# Tuning a nanobody against arsenate reductase

The nanobody covers a patch of loops and helices on arsenate reductase from Rhodobacterales, where positively charged arginine and lysine side chains lie among small polar residues. All structures and outcomes here are computed, with no affinity measured.

Target sequence: MKIYGLKNCDTCRKALKSMEGSLMVDIRTDGMPEGLLEQAYAQFGSKLLNTRSTTWRGLSEEERGGEPLALLRAHPALMKRPLIERDGELFLGWDQNTRAALGVS

Starting nanobody: DVQLVESGGGLVQPGGSLRLSCAASGDVTDFDAMGWYRQAPGKQRELVATIFDDGRTKYADSVKGRFTISRDNAKNTVYLQMNSLRPEDTAVYYCNAAVDWSPDTILDYWGQGTLVTVSS

A model of the two together, with the target as the first chain:
């Protein structure tokens, strides 16, 4: 089970602590597996795009208006975090529904 | 706490160059982004340049080709090389360091500012 997120993100650290045996992957420094971003975008659509990040804050208005998948390919750190992979299934975020789906209180 | 200390500001003639430095110290020094903002009298603070922990950079359109941001990770120091300076670059320049704390929260830390004046 892998947790894709950012090393300084408190939410990602909470998810890592709650799921024994999971491995955190820092998407800014370690990158993401080939095809994972596309798979996540197919499942979550525009929800995958994080507009509350240092990366988004650094984009021009023109860049921000671009296609979400193209933006995510150019700037993987725009992916909403955590993205959790378990046995080929994907989960996005750390809300109550996600925790329940993963069997975490 | 985090302390950001800027240096390198001053008075320079149009066409001249300056190099700004900002050293970070304290409890958090592993930032997602470091950069420079500036504020001219009567204007809002604006982004000048940002460098991310993966080395990617972004610049305001008004400074592209003239300013270069760089970072020394070992020293937790960010630099702004400012070339071909113009009177409109006159401002107080602020160092910024930022952490992507949660999916909806960025934590920002600021320096005290260093004055750059471009005037004949």
């Amino acid at each position: 089970m892998k947790i894709y997120g950012l090393k300084n993100c408190d939410t990602c650290r909470k998810a890592l602590k709650s799921m024994e045996g999971s491995l955190m992957v820092d998407i800014r420094t370690d990158g993401m597996p080939e095809g994972l971003l596309e798979q996540a975008y197919a499942q979550f659509g525009s929800k995958l795009l994080n507009t509350r990040s240092t990366t988004w804050r650094g984009l021009s208005e023109e860049e921000r208006g671009g296609e979400p998948l193209a933006l995510l390919r150019a700037h993987p750190a725009l992916m909403k975090r955590p993205l959790i992979e378990r046995d080929g299934e994907l989960f996005l975020g750390w809300d109550q529904n996600t925790r329940a789906a993963l069997g975490v209180s | 706490d985090v302390q950001l200390v800027e240096s390198g500001g001053g008075l320079v003639q149009p066409g001249g160059s300056l190099r700004l430095s900002c050293a970070a110290s304290g409890d958090v020094t592993d930032f997602d982004a470091m950069g420079w903002y500036r504020q001219a009298p009567g204007k809002q603070r604006e982004l000048v340049a940002t460098i991310f922990d993966d080395g990617r950079t972004k610049y305001a359109d008004s400074v592209k080709g003239r300013f270069t941001i760089s970072r020394d990770n070992a020293k937790n120091t960010v630099y702004l090389q400012m070339n071909s300076l113009r009177p409109e670059d006159t401002a107080v320049y602020y160092c910024n360091a930022a952490v992507d704390w949660s999916p909806d929260t960025i934590l920002d830390y600021w320096g005290q500012g260093t004055l750059v004046t471009v005037s004949s």

Numbering is sequential along each chain, with no antibody scheme. Of the nanobody's binding loops, CDR1 starts out against target K7, N8, R28 and T54, CDR2 lies around R28, T54 and T55, and CDR3 reaches from D10 to R57 and R81. Each round makes a change to the parent, the best design so far.

Round 1. How should V to Q at position 99 rank against the parent? Prediction: below it. In CDR3, valine rests against target N8. The longer, polar glutamine only grazes that residue, and binder R56 loses its hydrogen bond to the backbone of target A74. Valine stays.

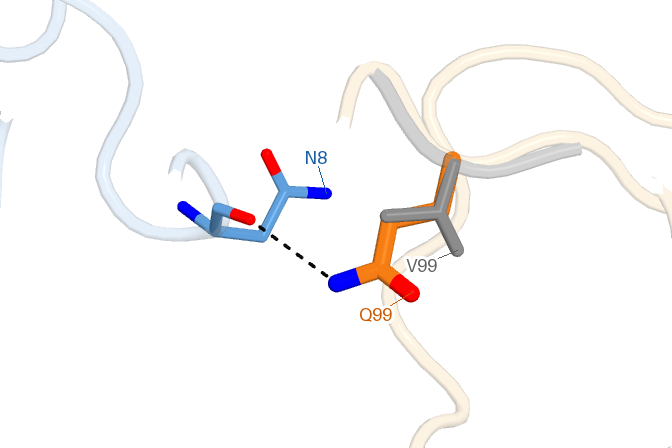
V to Q at position 99 beside target N8, with the old side chain gray, the new one orange and the target's residues blue. Throughout, dashed lines are the polar contacts of just the one model drawn; the description keeps to bonds found in a majority of the models.

Round 2. Is there any binding benefit from R to I at position 56? Prediction: yes, a computed benefit. This CDR2 arginine hydrogen-bonds to the backbone of target A74, whereas isoleucine makes no lasting contact. Elsewhere, binder Y37 gains a hydrogen bond to target R57, binder L47 meets target G58, and binder F52 replaces D53 in packing against target R28. Removing a positive charge may help the nanobody settle onto this basic surface. This variant becomes the parent.

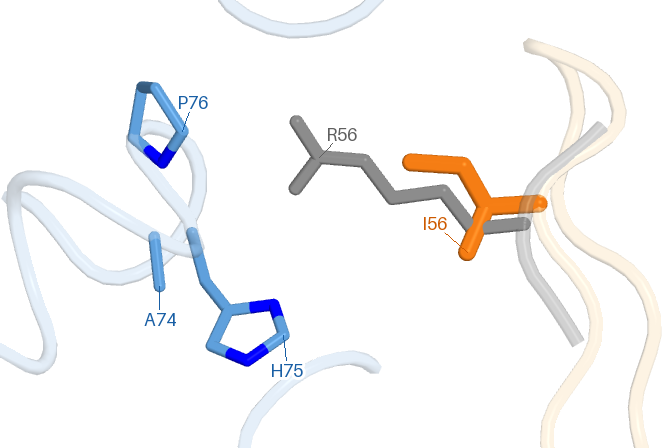
R to I at position 56, with target A74, H75 and P76.

Round 3. If you tried P to D at position 103, what would you anticipate? Prediction: a steep decline. The CDR3 proline sits against target T11 and R81, its backbone hydrogen-bonded to N50. Aspartate instead meets target K80 and forms a salt bridge and hydrogen bond with R81. These apparently cannot replace the fit and rigidity of the proline ring.

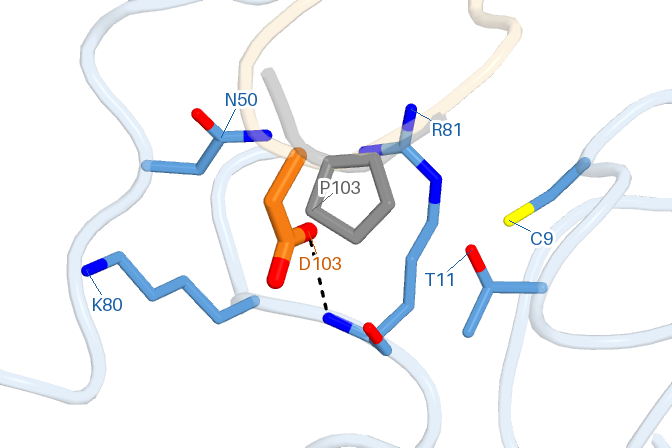
P to D at position 103, with target C9, T11, N50, K80 and R81.

Round 4. Would V to H at position 99 tighten or loosen the grip? Prediction: it should loosen it greatly. Valine leans on target N8, but the histidine variant cannot be placed reliably on the target. A ring may be too bulky here.

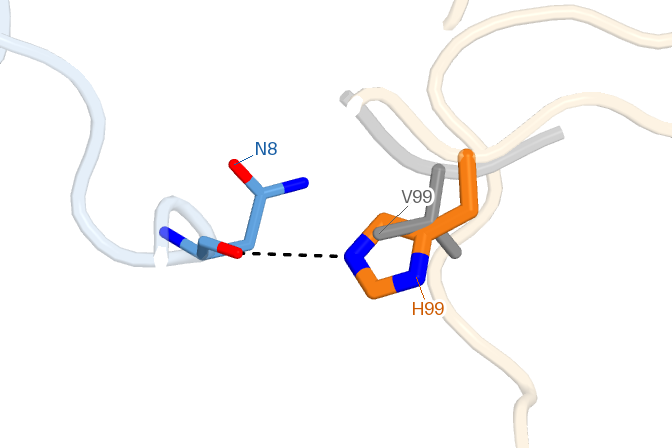
V to H at position 99, with target N8.

Round 5. Is the binder improved by I to Y at position 106? Prediction: it appears not; modelled binding is much worse. This CDR3 isoleucine lies across target R52, S53, T54 and R57. Tyrosine leaves the complex uncertain, perhaps because its large ring fits that surface poorly.

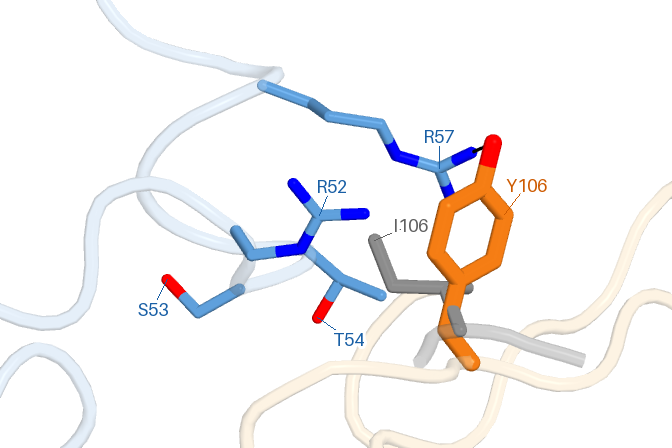
I to Y at position 106, with target R52, S53, T54 and R57.

Round 6. Could P to K at position 103 weaken the interaction? Prediction: yes, a severe weakening is expected. Proline fits against target T11 and R81, while lysine yields no dependable arrangement. With both charges faring badly here, losing proline is the likelier shared cause.

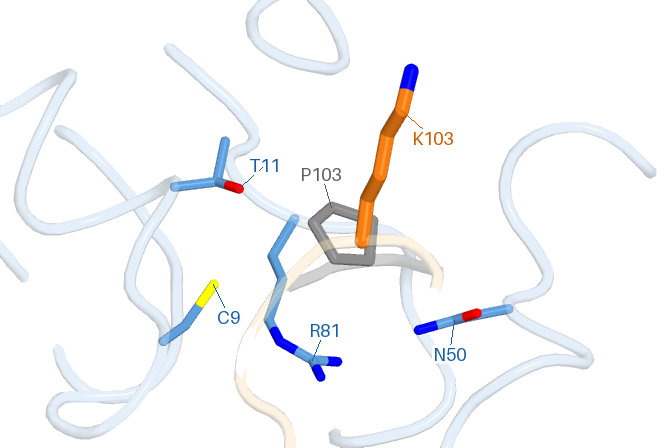
P to K at position 103, with target C9, T11, N50 and R81.

Round 7. Where should D to S at position 32 rank against the parent? Prediction: far below it. The CDR1 aspartate hydrogen-bonds to target N8 and forms a salt bridge with R28. Serine, shorter and uncharged, merely brushes target R28 and T54. Binder D53 also loses its bridge to target K7, and the framework contacts of binder Y37 and L47 disappear, suggesting that D32 helps seat the whole nanobody.

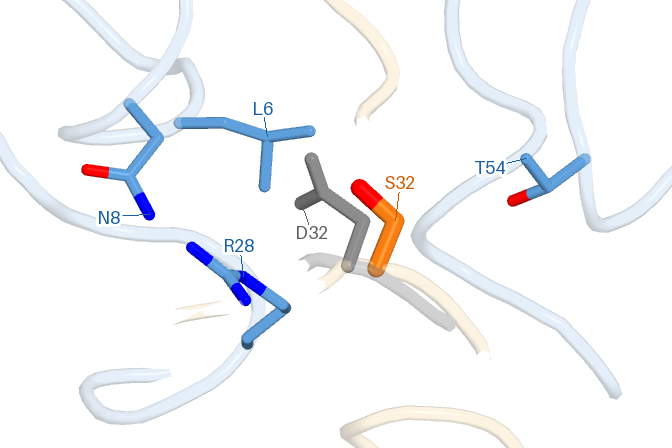
D to S at position 32, with target L6, N8, R28 and T54.

Round 8. Does I to F at position 106 bring any benefit? Prediction: none; it is a major liability. Isoleucine's packing along target R52 to T54 and R57 gives way to an uncertain placement. Phenylalanine lacks tyrosine's hydroxyl, so that group alone is unlikely to explain round 5.

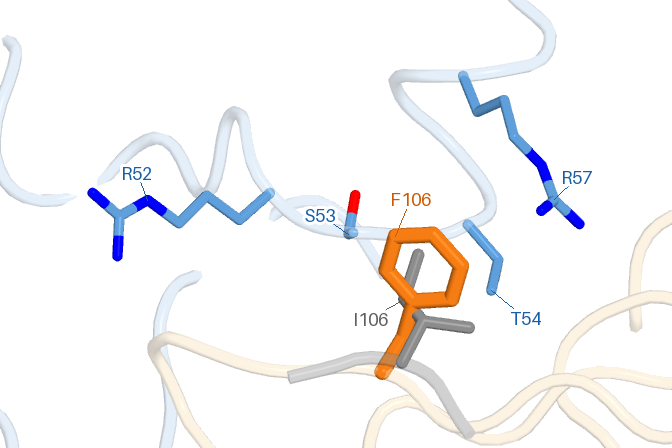
I to F at position 106, with target R52, S53, T54 and R57.

Round 9. What would you expect from S to R at position 102? Prediction: a large decline. This CDR3 serine hydrogen-bonds through its backbone to target R81. The variant gives no trustworthy structure of the complex, but a long, positive side chain plausibly sits badly among the target's arginines.

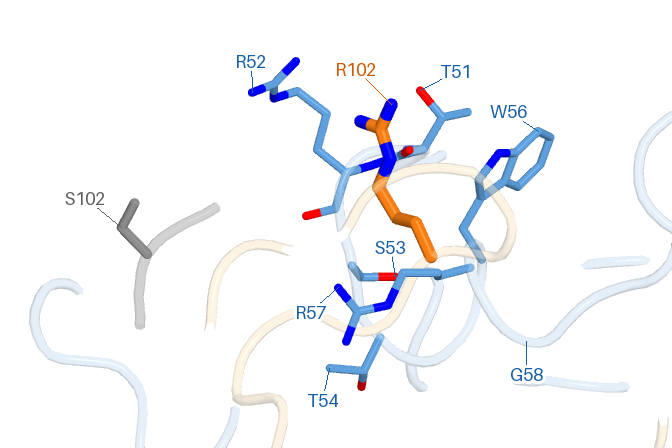
S to R at position 102, overlaid on the parent's pose, with target T51 to T54 and W56 to G58.

Round 10. Would I to L at position 106 firm up or relax the hold on the target? Prediction: the modelled hold relaxes sharply. Leucine matches isoleucine in size, yet the fit against target R52, S53, T54 and R57 can no longer be modelled with confidence. Together with the aromatic variants, this suggests that exact shape matters here.

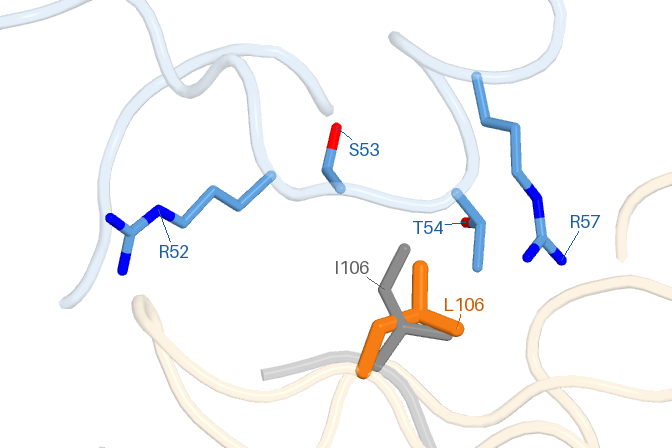
I to L at position 106, with target R52, S53, T54 and R57.

Round 11. Does D to E at position 108 improve the binder? Prediction: apparently not; computed binding worsens greatly. The CDR3 aspartate forms a salt bridge with target R57. Glutamate keeps the charge, but how the variant docks is unclear. Its extra carbon may put that charge out of position.

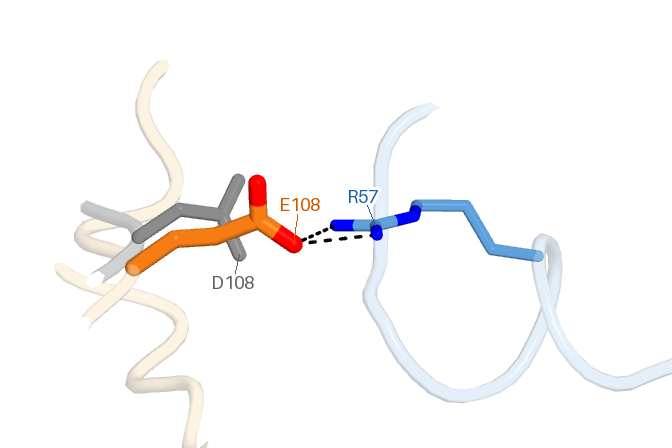
D to E at position 108, with target R57.

Round 12. Might F to T at position 52 weaken the interaction? Prediction: yes, it is expected to. The CDR2 phenylalanine covers target R28, T54 and T55, while the smaller threonine only skims T54 and T55. Binder D32 moves its contact from target N8 to T54, and binder Y37 loses target R57. New packing, including binder I56 on target H75, seems not to compensate.

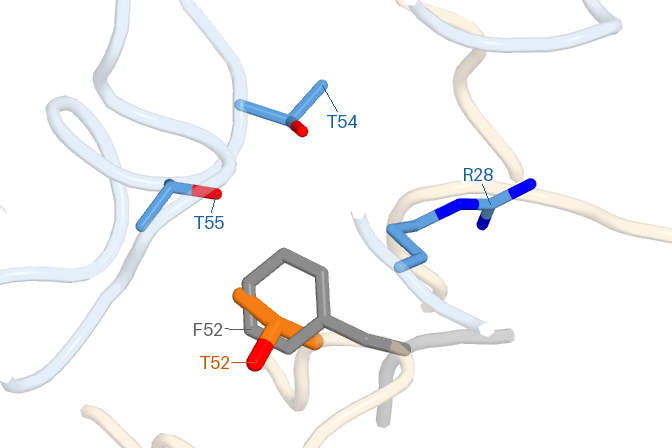
F to T at position 52, with target R28, T54 and T55.

Round 13. How should D to E at position 53 rank against the parent? Prediction: about level. Either acid at this CDR2 position forms a salt bridge with target K7, which may explain the tolerance. Glutamate also touches target T29, to no evident advantage, and the parent keeps aspartate.

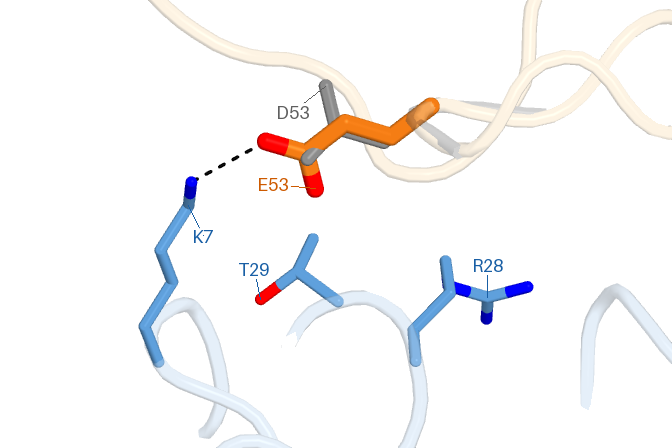
D to E at position 53, with target K7, R28 and T29.

Round 14. Is anything gained from D to E at position 54? Prediction: yes, a modelled binding benefit. The CDR2 aspartate rests against target R28. Glutamate keeps that contact and adds a salt bridge, probably because its extra length brings the charges together. Binder F52 no longer reaches R28. This variant, which also carries I56, becomes the parent.

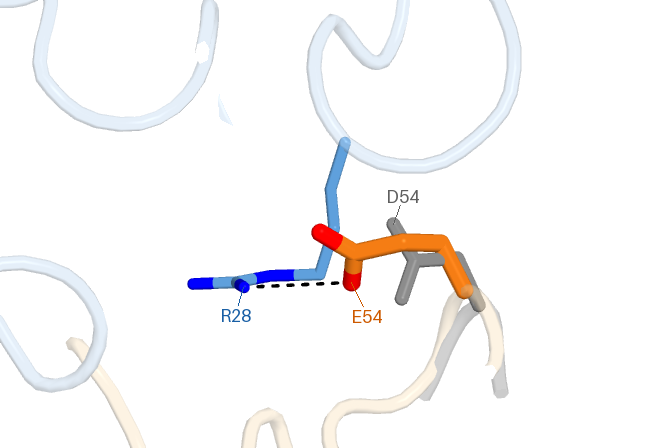
D to E at position 54, with target R28.

Round 15. If you tried V to Y at position 99, what would follow? Prediction: a marked decline. In this parent valine hardly reaches target N8, whereas tyrosine presses against it, so the contacts do not explain the result. Every replacement tried here is larger and more polar than valine, which may disturb the loop.

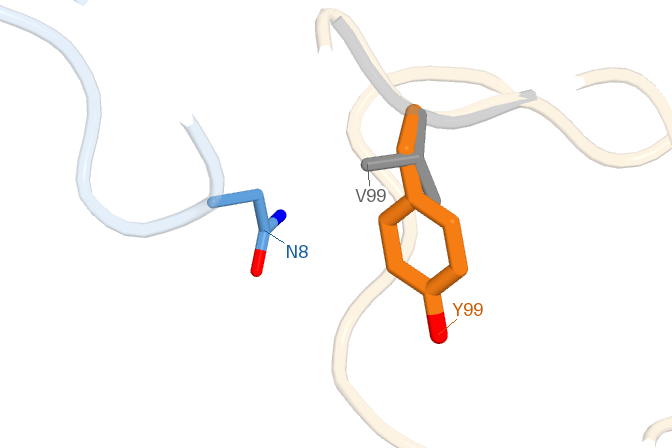
V to Y at position 99, with target N8.

Round 16. Would F to E at position 31 tighten or loosen the grip? Prediction: a much looser grip is expected. This CDR1 phenylalanine makes only glancing contact with target N8, and the variant has no reliable placement, so contacts say little. The ring may support the loop's own shape.

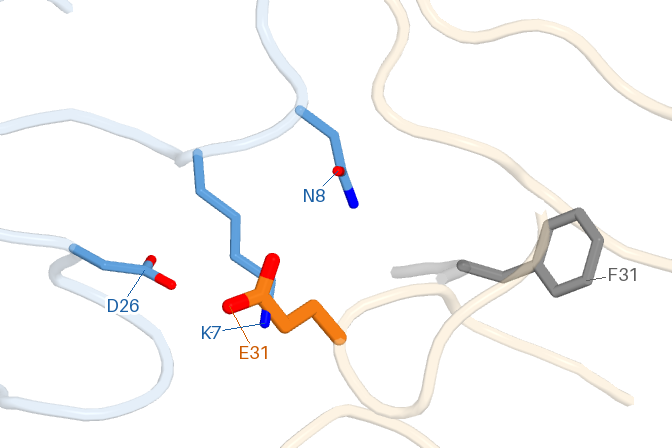
F to E at position 31, overlaid on the parent's pose, with target K7, N8 and D26.

Round 17. Is the binder improved by F to L at position 52? Prediction: it appears not; computed binding is far worse. Phenylalanine spans target T54 and T55, but leucine keeps only T55. Among other shifts, binder A33 loses target T54, and binder D32 again leaves target N8 for T54. As with threonine, removing the broad ring seems to unsettle CDR1.

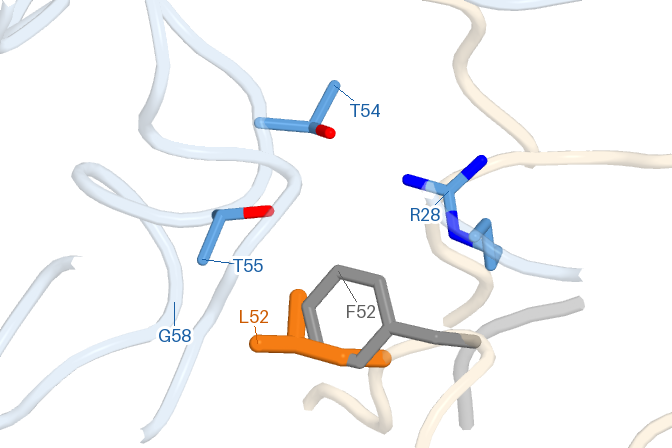
F to L at position 52, with target R28, T54, T55 and G58.

The best design combines R to I at position 56 with D to E at position 54. It is predicted to bind far better than the start, with a confidently modelled interface.

Final nanobody: DVQLVESGGGLVQPGGSLRLSCAASGDVTDFDAMGWYRQAPGKQRELVATIFDEGITKYADSVKGRFTISRDNAKNTVYLQMNSLRPEDTAVYYCNAAVDWSPDTILDYWGQGTLVTVSS

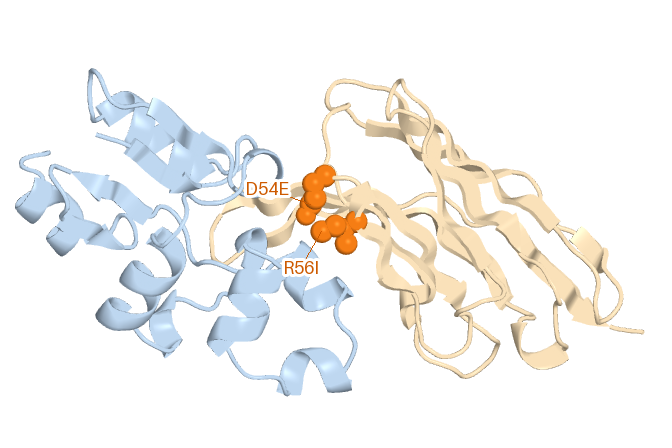
The whole final complex, with the target pale blue, the binder pale orange and the changed side chains, E54 and I56, as orange spheres.

What does this target want from a binder? The predictions favor acidic side chains facing its basic ones: binder D30 and D53 at target K7, binder D32, E54 and D100 at target R28, and binder D108 at target R57. Length matters site by site. Glutamate is preferred at 54, aspartate at 108, and either serves at 53. At binder position 56, neutral isoleucine is favored over arginine even without a steady contact.

The predictions also favor particular shapes: the ring of binder F52 over target T54 and T55, binder P103 against target T11 and R81, and binder I106 along target S53, T54 and R57. They argue against replacing these, even with similar hydrophobic residues at 52 or 106, and against removing the acid at 32, enlarging V99, or placing arginine at 102 or glutamate at 31.